# Designing a minibinder for bacterial thioredoxin

Target, bacterial thioredoxin: MLMGTLFLASCDSAEAPKGSVFETEPAASPQKTGATETAQKNDIQVPVPGMVTMVDLGAKSCIPCKMMTPILEELEKEYKDRAAIVFIDVWKRPDQTPLFGIKAIPTQIFYDKNGKEVRRHEGFMDKQSISNILEKLLRQ

Starting minibinder: GLFEDVQRFFREANQLLAEAESEEEFERGFNRLRRRYVREMREEPDPDYQEMADYFENNMRPTLELLKEQVRERLQ

Predicted starting complex, target first:
Amino acid sequence: MLMGTLFLASCDSAEAPKGSVFETEPAASPQKTGATETAQKNDIQVPVPGMVTMVDLGAKSCIPCKMMTPILEELEKEYKDRAAIVFIDVWKRPDQTPLFGIKAIPTQIFYDKNGKEVRRHEGFMDKQSISNILEKLLRQ
Amino acid sequence: GLFEDVQRFFREANQLLAEAESEEEFERGFNRLRRRYVREMREEPDPDYQEMADYFENNMRPTLELLKEQVRERLQ
């Protein structure tokens, strides 16, 4: 990915995705941070201990993945302090992606408060469907 | 734009979900709705619409099954 002059079209990749924390580094340090937003990237802890967690594994270039972005932003605000909403960019964190065993992007994985994966969904997932699952998990 | 069109699709799909009296009724309605949106997206010259139309045409089975699950839960 040689970052042509059109990175302004994918310049969203210059901004660390909220809820996803990783920047690929050449062989030097496996979990490095460099800025406020990268502080969470050095330390992707998913599932978040003690919290209902949803992870969206995706990319900024795939159209169904891009459509997840505003939904994740809304959910992060609505579920602040109640559930963890995490995004992982599969191209920026190729070291993390195999740990989840996904077959397609985007994929959403849901964990209960005990850190147990309870379900996953492949493809775009609308906000109401995500909220329905989160609310069920929060009631447990 | 495309995001707003996809949001509208899901608002309509959720209306179908709320009204359906069986999973089979919901599936028929969902597929009619999906095919209508594919036709409309194919009319747009923007490549992003074409990519999403391909997605709607070929990759919506998991979404359909997720929503059928919600129909089933509502009916029990």

All structures and binding outcomes here are computational predictions, and none has been measured.

## L66→N

Should the binder mutation L66→N go into the affinity-maturation round?

No, it is predicted to undermine binding. In the starting design, L66 in helix 3 rests against the target's H121 and M125. Asparagine keeps the H121 contact and forms hydrogen bonds with target R119 and S129, but loses M125. The new polar bonds apparently do not make up for leucine's nonpolar packing, and the starting design remains the current lead.

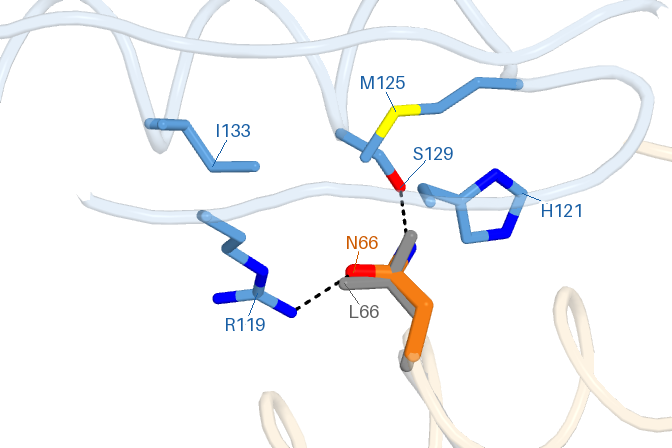
L66→N near target R119, H121, M125 and S129, with the old side chain gray, the new one orange and target residues blue. These views use one predicted model apiece and draw its polar contacts as dashes; some don't hold up in repeat predictions, and the text doesn't count them.

## F10→K

Is the F10→K mutant a stronger binder?

No, it is predicted to be far weaker. F10, in binder helix 1, lies against the target's F124 and D126. Lysine might seem a good partner for the aspartate, yet the mutant has no reliable bound structure. Replacing an aromatic ring with a charged chain beside target F124 is the likely problem.

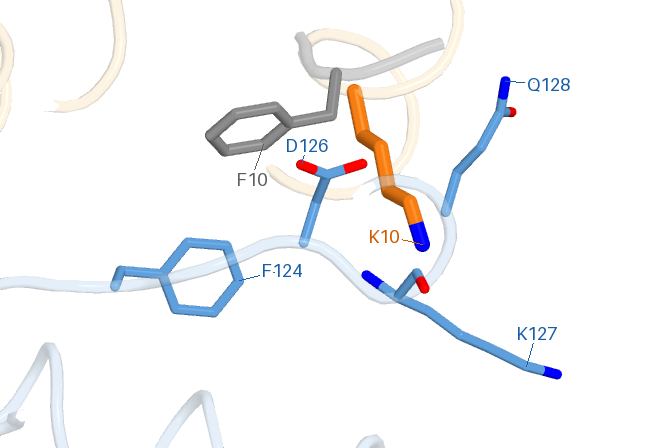
F10→K, overlaid on the earlier pose, near target F124 and D126.

## V6→L, F10→K and M52→E

V6→L, F10→K and M52→E together: keep or toss?

Toss, as predicted binding falls sharply. In the current lead, V6 in helix 1 touches target M67 and F124, and M52 in helix 3 covers target I63, P64 and M67. The mutant adds bulk and two charges to a largely hydrophobic contact, and its position on the target becomes uncertain. F10→K is very damaging alone, so the other two mutations cannot be judged.

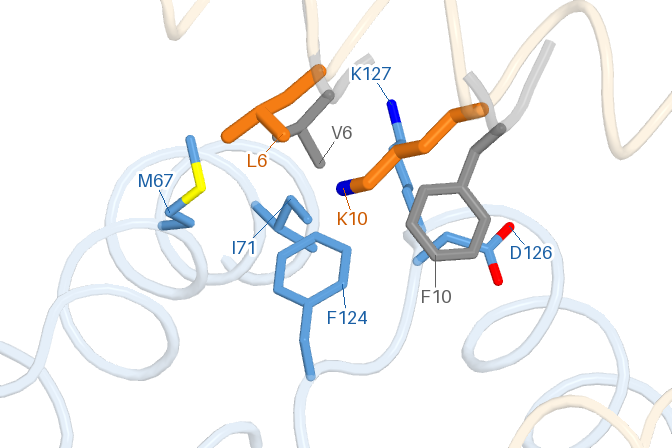
V6→L and F10→K, overlaid on the earlier pose, near target M67, F124 and D126.

## Y55→G and E69→R

Is the mutant with Y55→G and E69→R stronger or weaker than the current lead?

Much weaker, by prediction, with no dependable binding pose. Both positions are in binder helix 3. Y55 packs against target P64 and F124 and hydrogen-bonds to the F124 backbone, while E69 forms a salt bridge with target R119. Glycine removes the ring and can destabilize a helix, and arginine puts like charges together. Either could account for the loss.

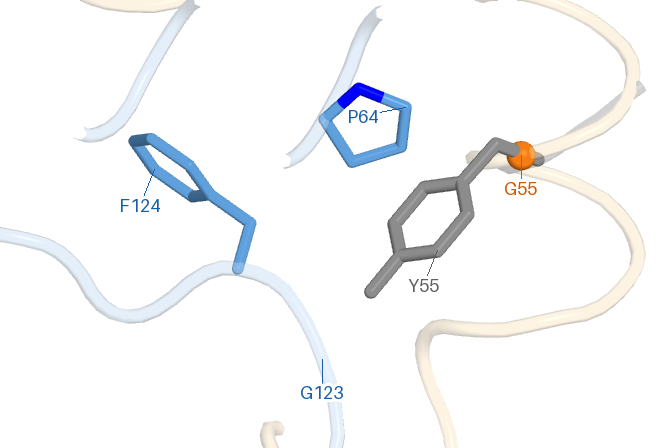
Y55→G, overlaid on the earlier pose, near target P64, G123 and F124.

## E51→S, L67→Q and Q70→S

Do E51→S, L67→Q and Q70→S compromise recognition of the target?

Yes, predicted recognition suffers. In binder helix 3, E51 leans on target I63 and hydrogen-bonds to its backbone, and Q70 hydrogen-bonds to target S129 and N132. The serines lose these bonds, probably for lack of reach. Binder position 67 only grazes target D126 and S129 with either side chain. A new salt bridge between binder D48 and target K66 does not rescue the combination.

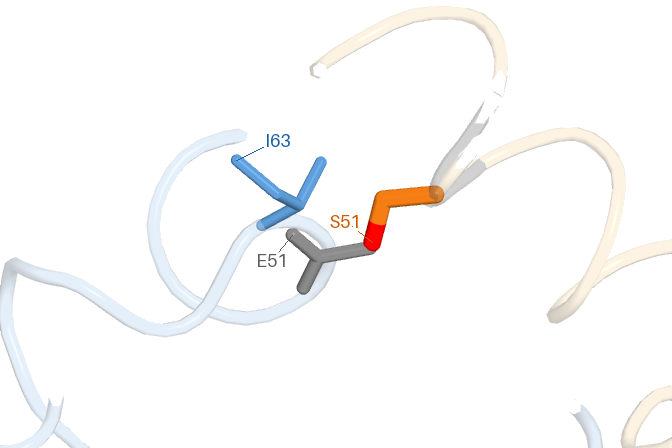
E51→S beside target I63, with the old binder overlaid on the new pose.

## Y55→H

Should Y55→H go into the affinity-maturation round?

Yes, it is predicted to boost binding, and this mutant becomes the current lead. Histidine keeps tyrosine's contact with target P64 and its hydrogen bond to the F124 backbone, while its packing shifts from F124 to G123.

Other binder residues adjust too. E51 reaches target P64, M52 reaches F124, and T63 gains a backbone hydrogen bond with H121, although L66 loses M125. The smaller ring may let helix 3 settle more snugly while still supplying a hydrogen bond.

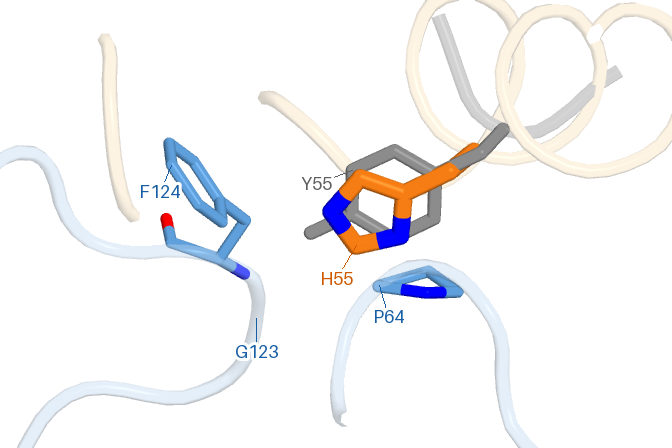
Y55→H beside target P64, G123 and F124.

## L2→F and T63→I

Is the mutant with L2→F and T63→I a stronger binder?

No, it is expected to be far weaker, and it cannot be placed reliably on the target. L2, at the start of binder helix 1, rests on target M67. T63 in helix 3 hydrogen-bonds to target H121. Phenylalanine may crowd the methionine, and isoleucine lacks threonine's hydroxyl, but their effects cannot be separated here.

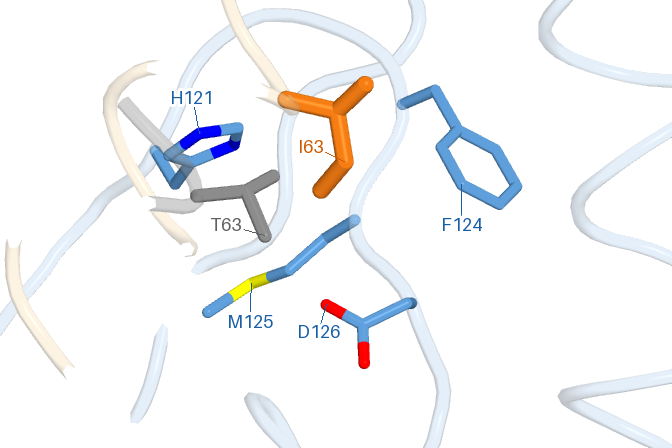
T63→I near target H121, F124 and M125.

## L66→N in the H55 background

L66→N, with binder H55 now in place: keep or toss?

Toss, since modelled binding worsens. Asparagine again hydrogen-bonds to target R119 and S129, this time giving up leucine's contact with H121. Binder E51 also loses touch with target P64. The same result in two backgrounds suggests that nonpolar packing is worth more at this position than added hydrogen bonds.

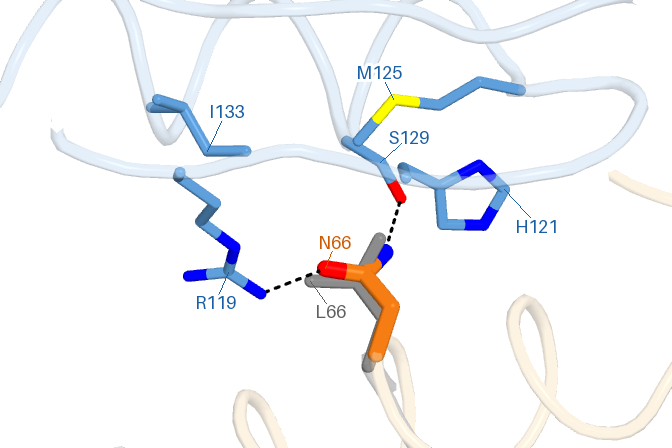
L66→N near target R119, H121 and S129.

## F10→Y

Is the F10→Y mutant stronger or weaker than the current lead?

It is predicted to be weaker. Tyrosine lies against target F124 and D126 just as phenylalanine does, so the contacts do not explain the drop. One possibility is that the added hydroxyl is partly buried without a good partner.

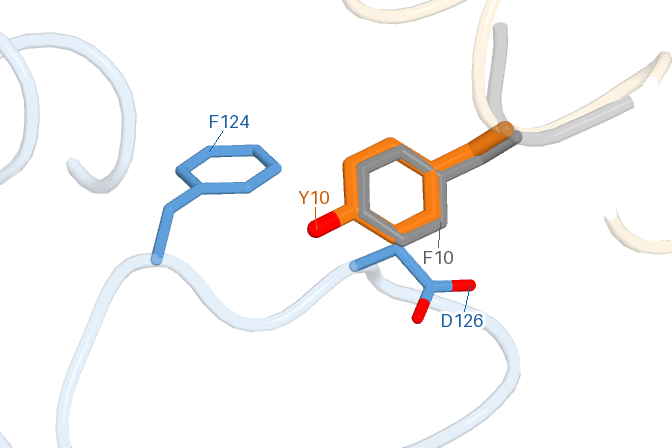
F10→Y beside target F124 and D126.

## E51→D, R61→K and L66→D

Do E51→D, R61→K and L66→D compromise recognition of the target?

Yes, severely in the prediction, which yields no trustworthy pose. All three lie in binder helix 3. Aspartate may be too short to keep E51's contacts with target I63 and P64, and it puts a charge where L66 meets target H121. R61 has no consistent target contact to lose. The L66→N results make position 66 a suspect, though they do not prove it responsible.

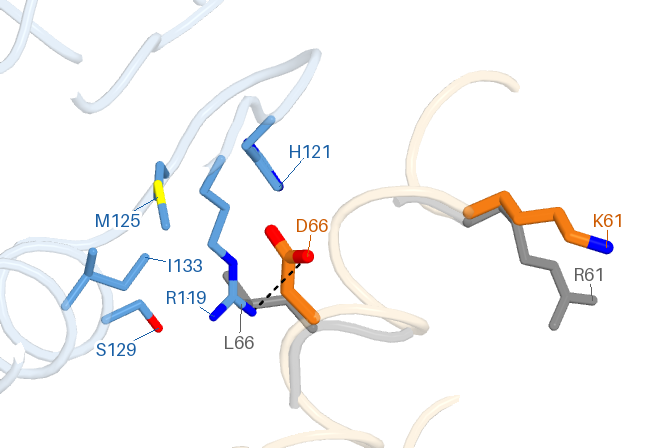
L66→D and R61→K, shown with target R119, H121, M125 and S129.

## N14→H and E73→D

Should N14→H and E73→D go into the affinity-maturation round?

Yes, the pair is expected to strengthen binding, and both carry forward in the current lead. N14 in binder helix 1 hydrogen-bonds to target Q128 in the preceding lead. Histidine bonds to both D126 and Q128, and also packs against Q128. In helix 3, D73 preserves E73's salt bridge with target K136. The richer contacts point toward histidine as the source of the gain, but this mutant cannot establish that.

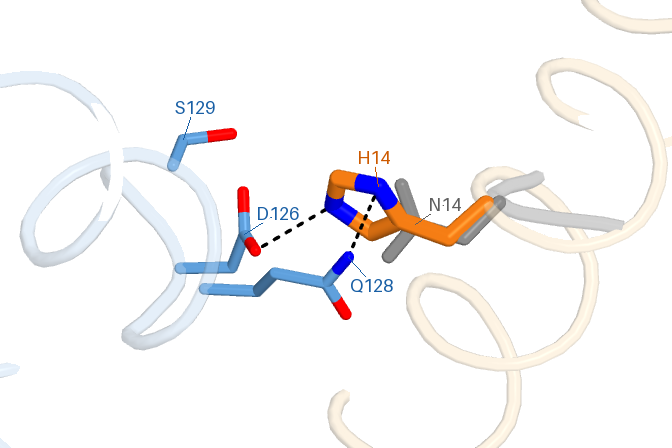
N14→H beside target D126, Q128 and S129.

## L2→W, F10→Y and H14→N

Is the mutant with L2→W, F10→Y and H14→N a stronger binder?

No, predicted binding is much weaker and the pose is unresolved. Three contacts in binder helix 1 change at once. A bulky tryptophan replaces the leucine on target M67, an already unfavorable tyrosine replaces the phenylalanine on F124, and the histidine linking D126 and Q128 is removed. Any or all may contribute.

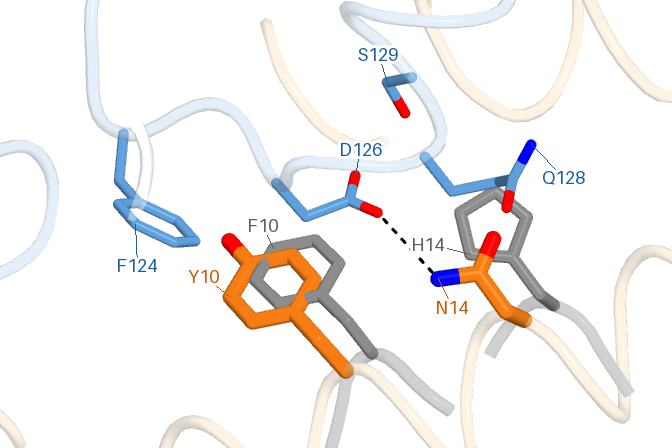
H14→N and F10→Y near target F124, D126 and Q128.

## E51→K

E51→K: keep or toss?

Either, as predicted binding is about the same, and the current lead retains E51. Lysine still lies against target I63 but loses the hydrogen bond to its backbone and the contact with P64. Tolerance of a charge reversal suggests that a long side chain covering I63 matters more than its charge.

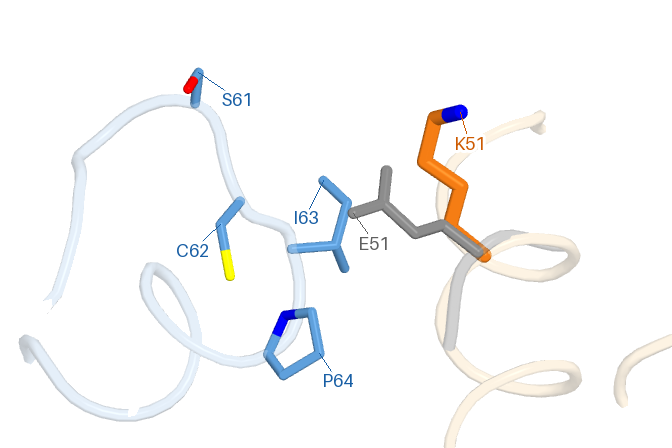
E51→K beside target C62, I63 and P64.

## L2→K

Is the L2→K mutant stronger or weaker than the current lead?

Far weaker, according to the model. Lysine only brushes target M67, which leucine packs against. The change also reaches binder helix 3, where E51 loses target P64 and M52 loses both P64 and F124. Leucine seems to help seat the binder on this hydrophobic patch, a job poorly suited to a charged side chain.

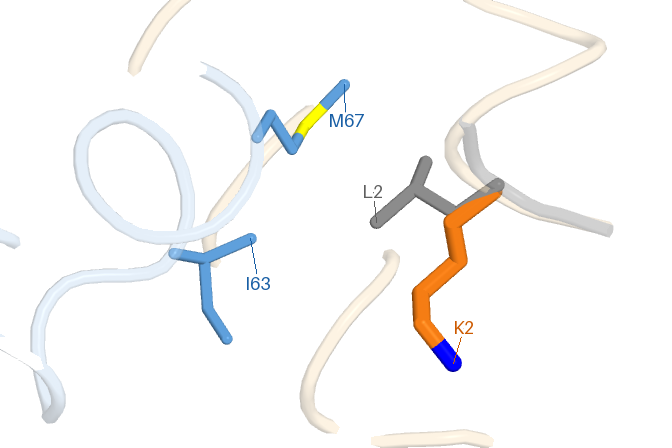
L2→K near target I63 and M67.

## H55→S and L67→D

Do H55→S and L67→D compromise recognition of the target?

Yes, modelled recognition declines. Serine barely reaches target P64 and loses histidine's contact with G123 and its hydrogen bond to the F124 backbone. Binder E51 slips off P64 as well. Binder position 67 only skims target S129 before and after, so the missing ring is the likelier cause, although aspartate may also play a part.

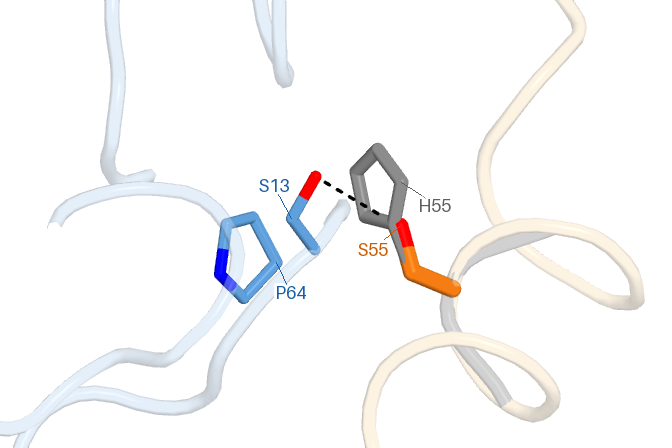
H55→S near target P64, with the old binder overlaid on the new pose.

## H14→Q

Should H14→Q go into the affinity-maturation round?

No, it is predicted to undermine binding badly. Glutamine keeps both the hydrogen bond and the packing with target Q128 but loses the bond to D126. New contacts, from binder T63 to the target's F124 backbone and from binder L66 to target S129, do not compensate. This single mutation supports the idea that histidine's value lies in engaging D126 and Q128 together.

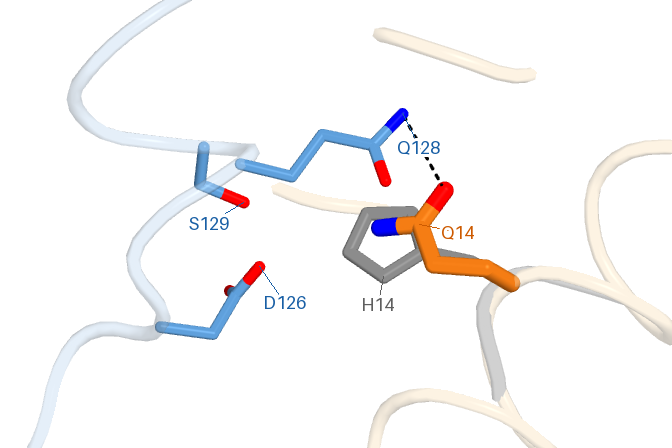
H14→Q near target D126 and Q128, with the old binder overlaid on the new pose.

## F3→R, L17→V and E57→A

Is the mutant with F3→R, L17→V and E57→A a stronger binder?

Yes, it is predicted to be stronger, and all three mutations enter the current lead. F3 in binder helix 1 touches target M67, P70 and I71. Arginine keeps the first two contacts, presumably through its hydrocarbon stem. Binder positions 17 in helix 1 and 57 in helix 3 make no lasting target contact before or after, and binder Q70 loses its hydrogen bond to target N132. The contacts do not explain the gain, and no one mutation can be credited.

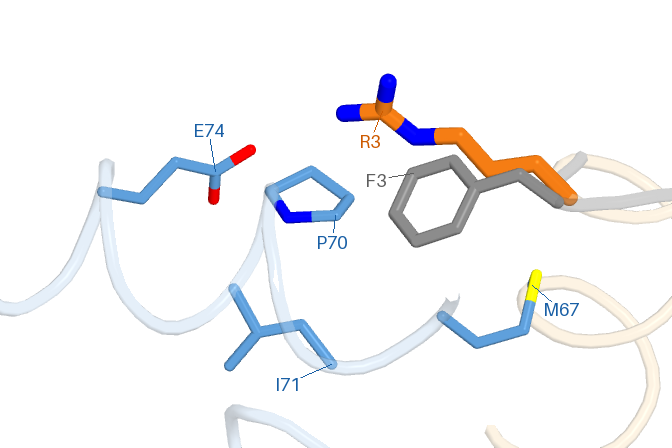
F3→R near target M67, P70, I71 and E74.

## F10→N

F10→N: keep or toss?

Toss, because computed binding worsens. Asparagine still touches target D126 but no longer reaches F124, and a regained backbone hydrogen bond between binder T63 and target H121 does not offset this. With lysine and tyrosine also faring worse, the position appears to prefer a wholly nonpolar ring.

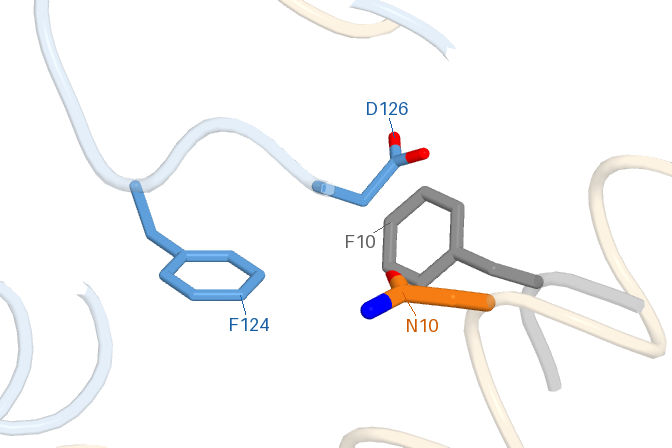
F10→N beside target F124 and D126.

## What this target wants from a binder

The best design carries F3→R, N14→H, L17→V, Y55→H, E57→A and E73→D. It is predicted to bind far better than the starting design, with a confidently modelled interface.

Final minibinder: GLREDVQRFFREAHQLVAEAESEEEFERGFNRLRRRYVREMREEPDPDYQEMADHFANNMRPTLELLKEQVRDRLQ

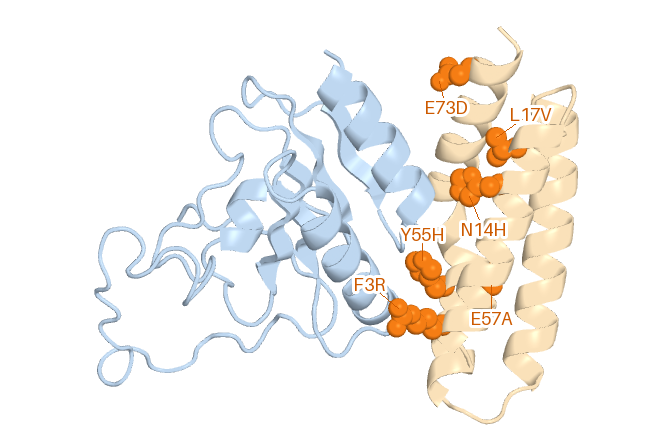
The final complex, with the target pale blue, the binder pale orange and side chains that differ from the start as orange spheres.

The predictions favor nonpolar coverage of the target's I63, P64, M67 and F124, supplied by binder L2, V6, F10 and M52. Leucine is preferred at position 2 and phenylalanine at position 10, while V6 and M52 are never varied alone. Binder L66 is also best kept, even though asparagine offers more hydrogen bonds.

Two binder histidines are favored for combining packing with hydrogen bonding. H55 fits against target P64 and G123 and bonds to the F124 backbone, while H14 links target D126 and Q128. Further along helix 3, binder T63 bonds to target H121, and the acidic E69 and D73 pair with target R119 and K136, though none of these is tested in isolation. There is more freedom at binder position 51, which accepts glutamate or lysine, and at position 3, which accommodates arginine in the final combination.

The predictions argue against lysine at binder position 2, polar or charged groups at 10 and 66, and glutamine at 14. Large aromatics at 2, very small residues at 55, shortened side chains at 51 and 70, and a positive charge at 69 also deserve caution, although the evidence against them comes only from combined mutations.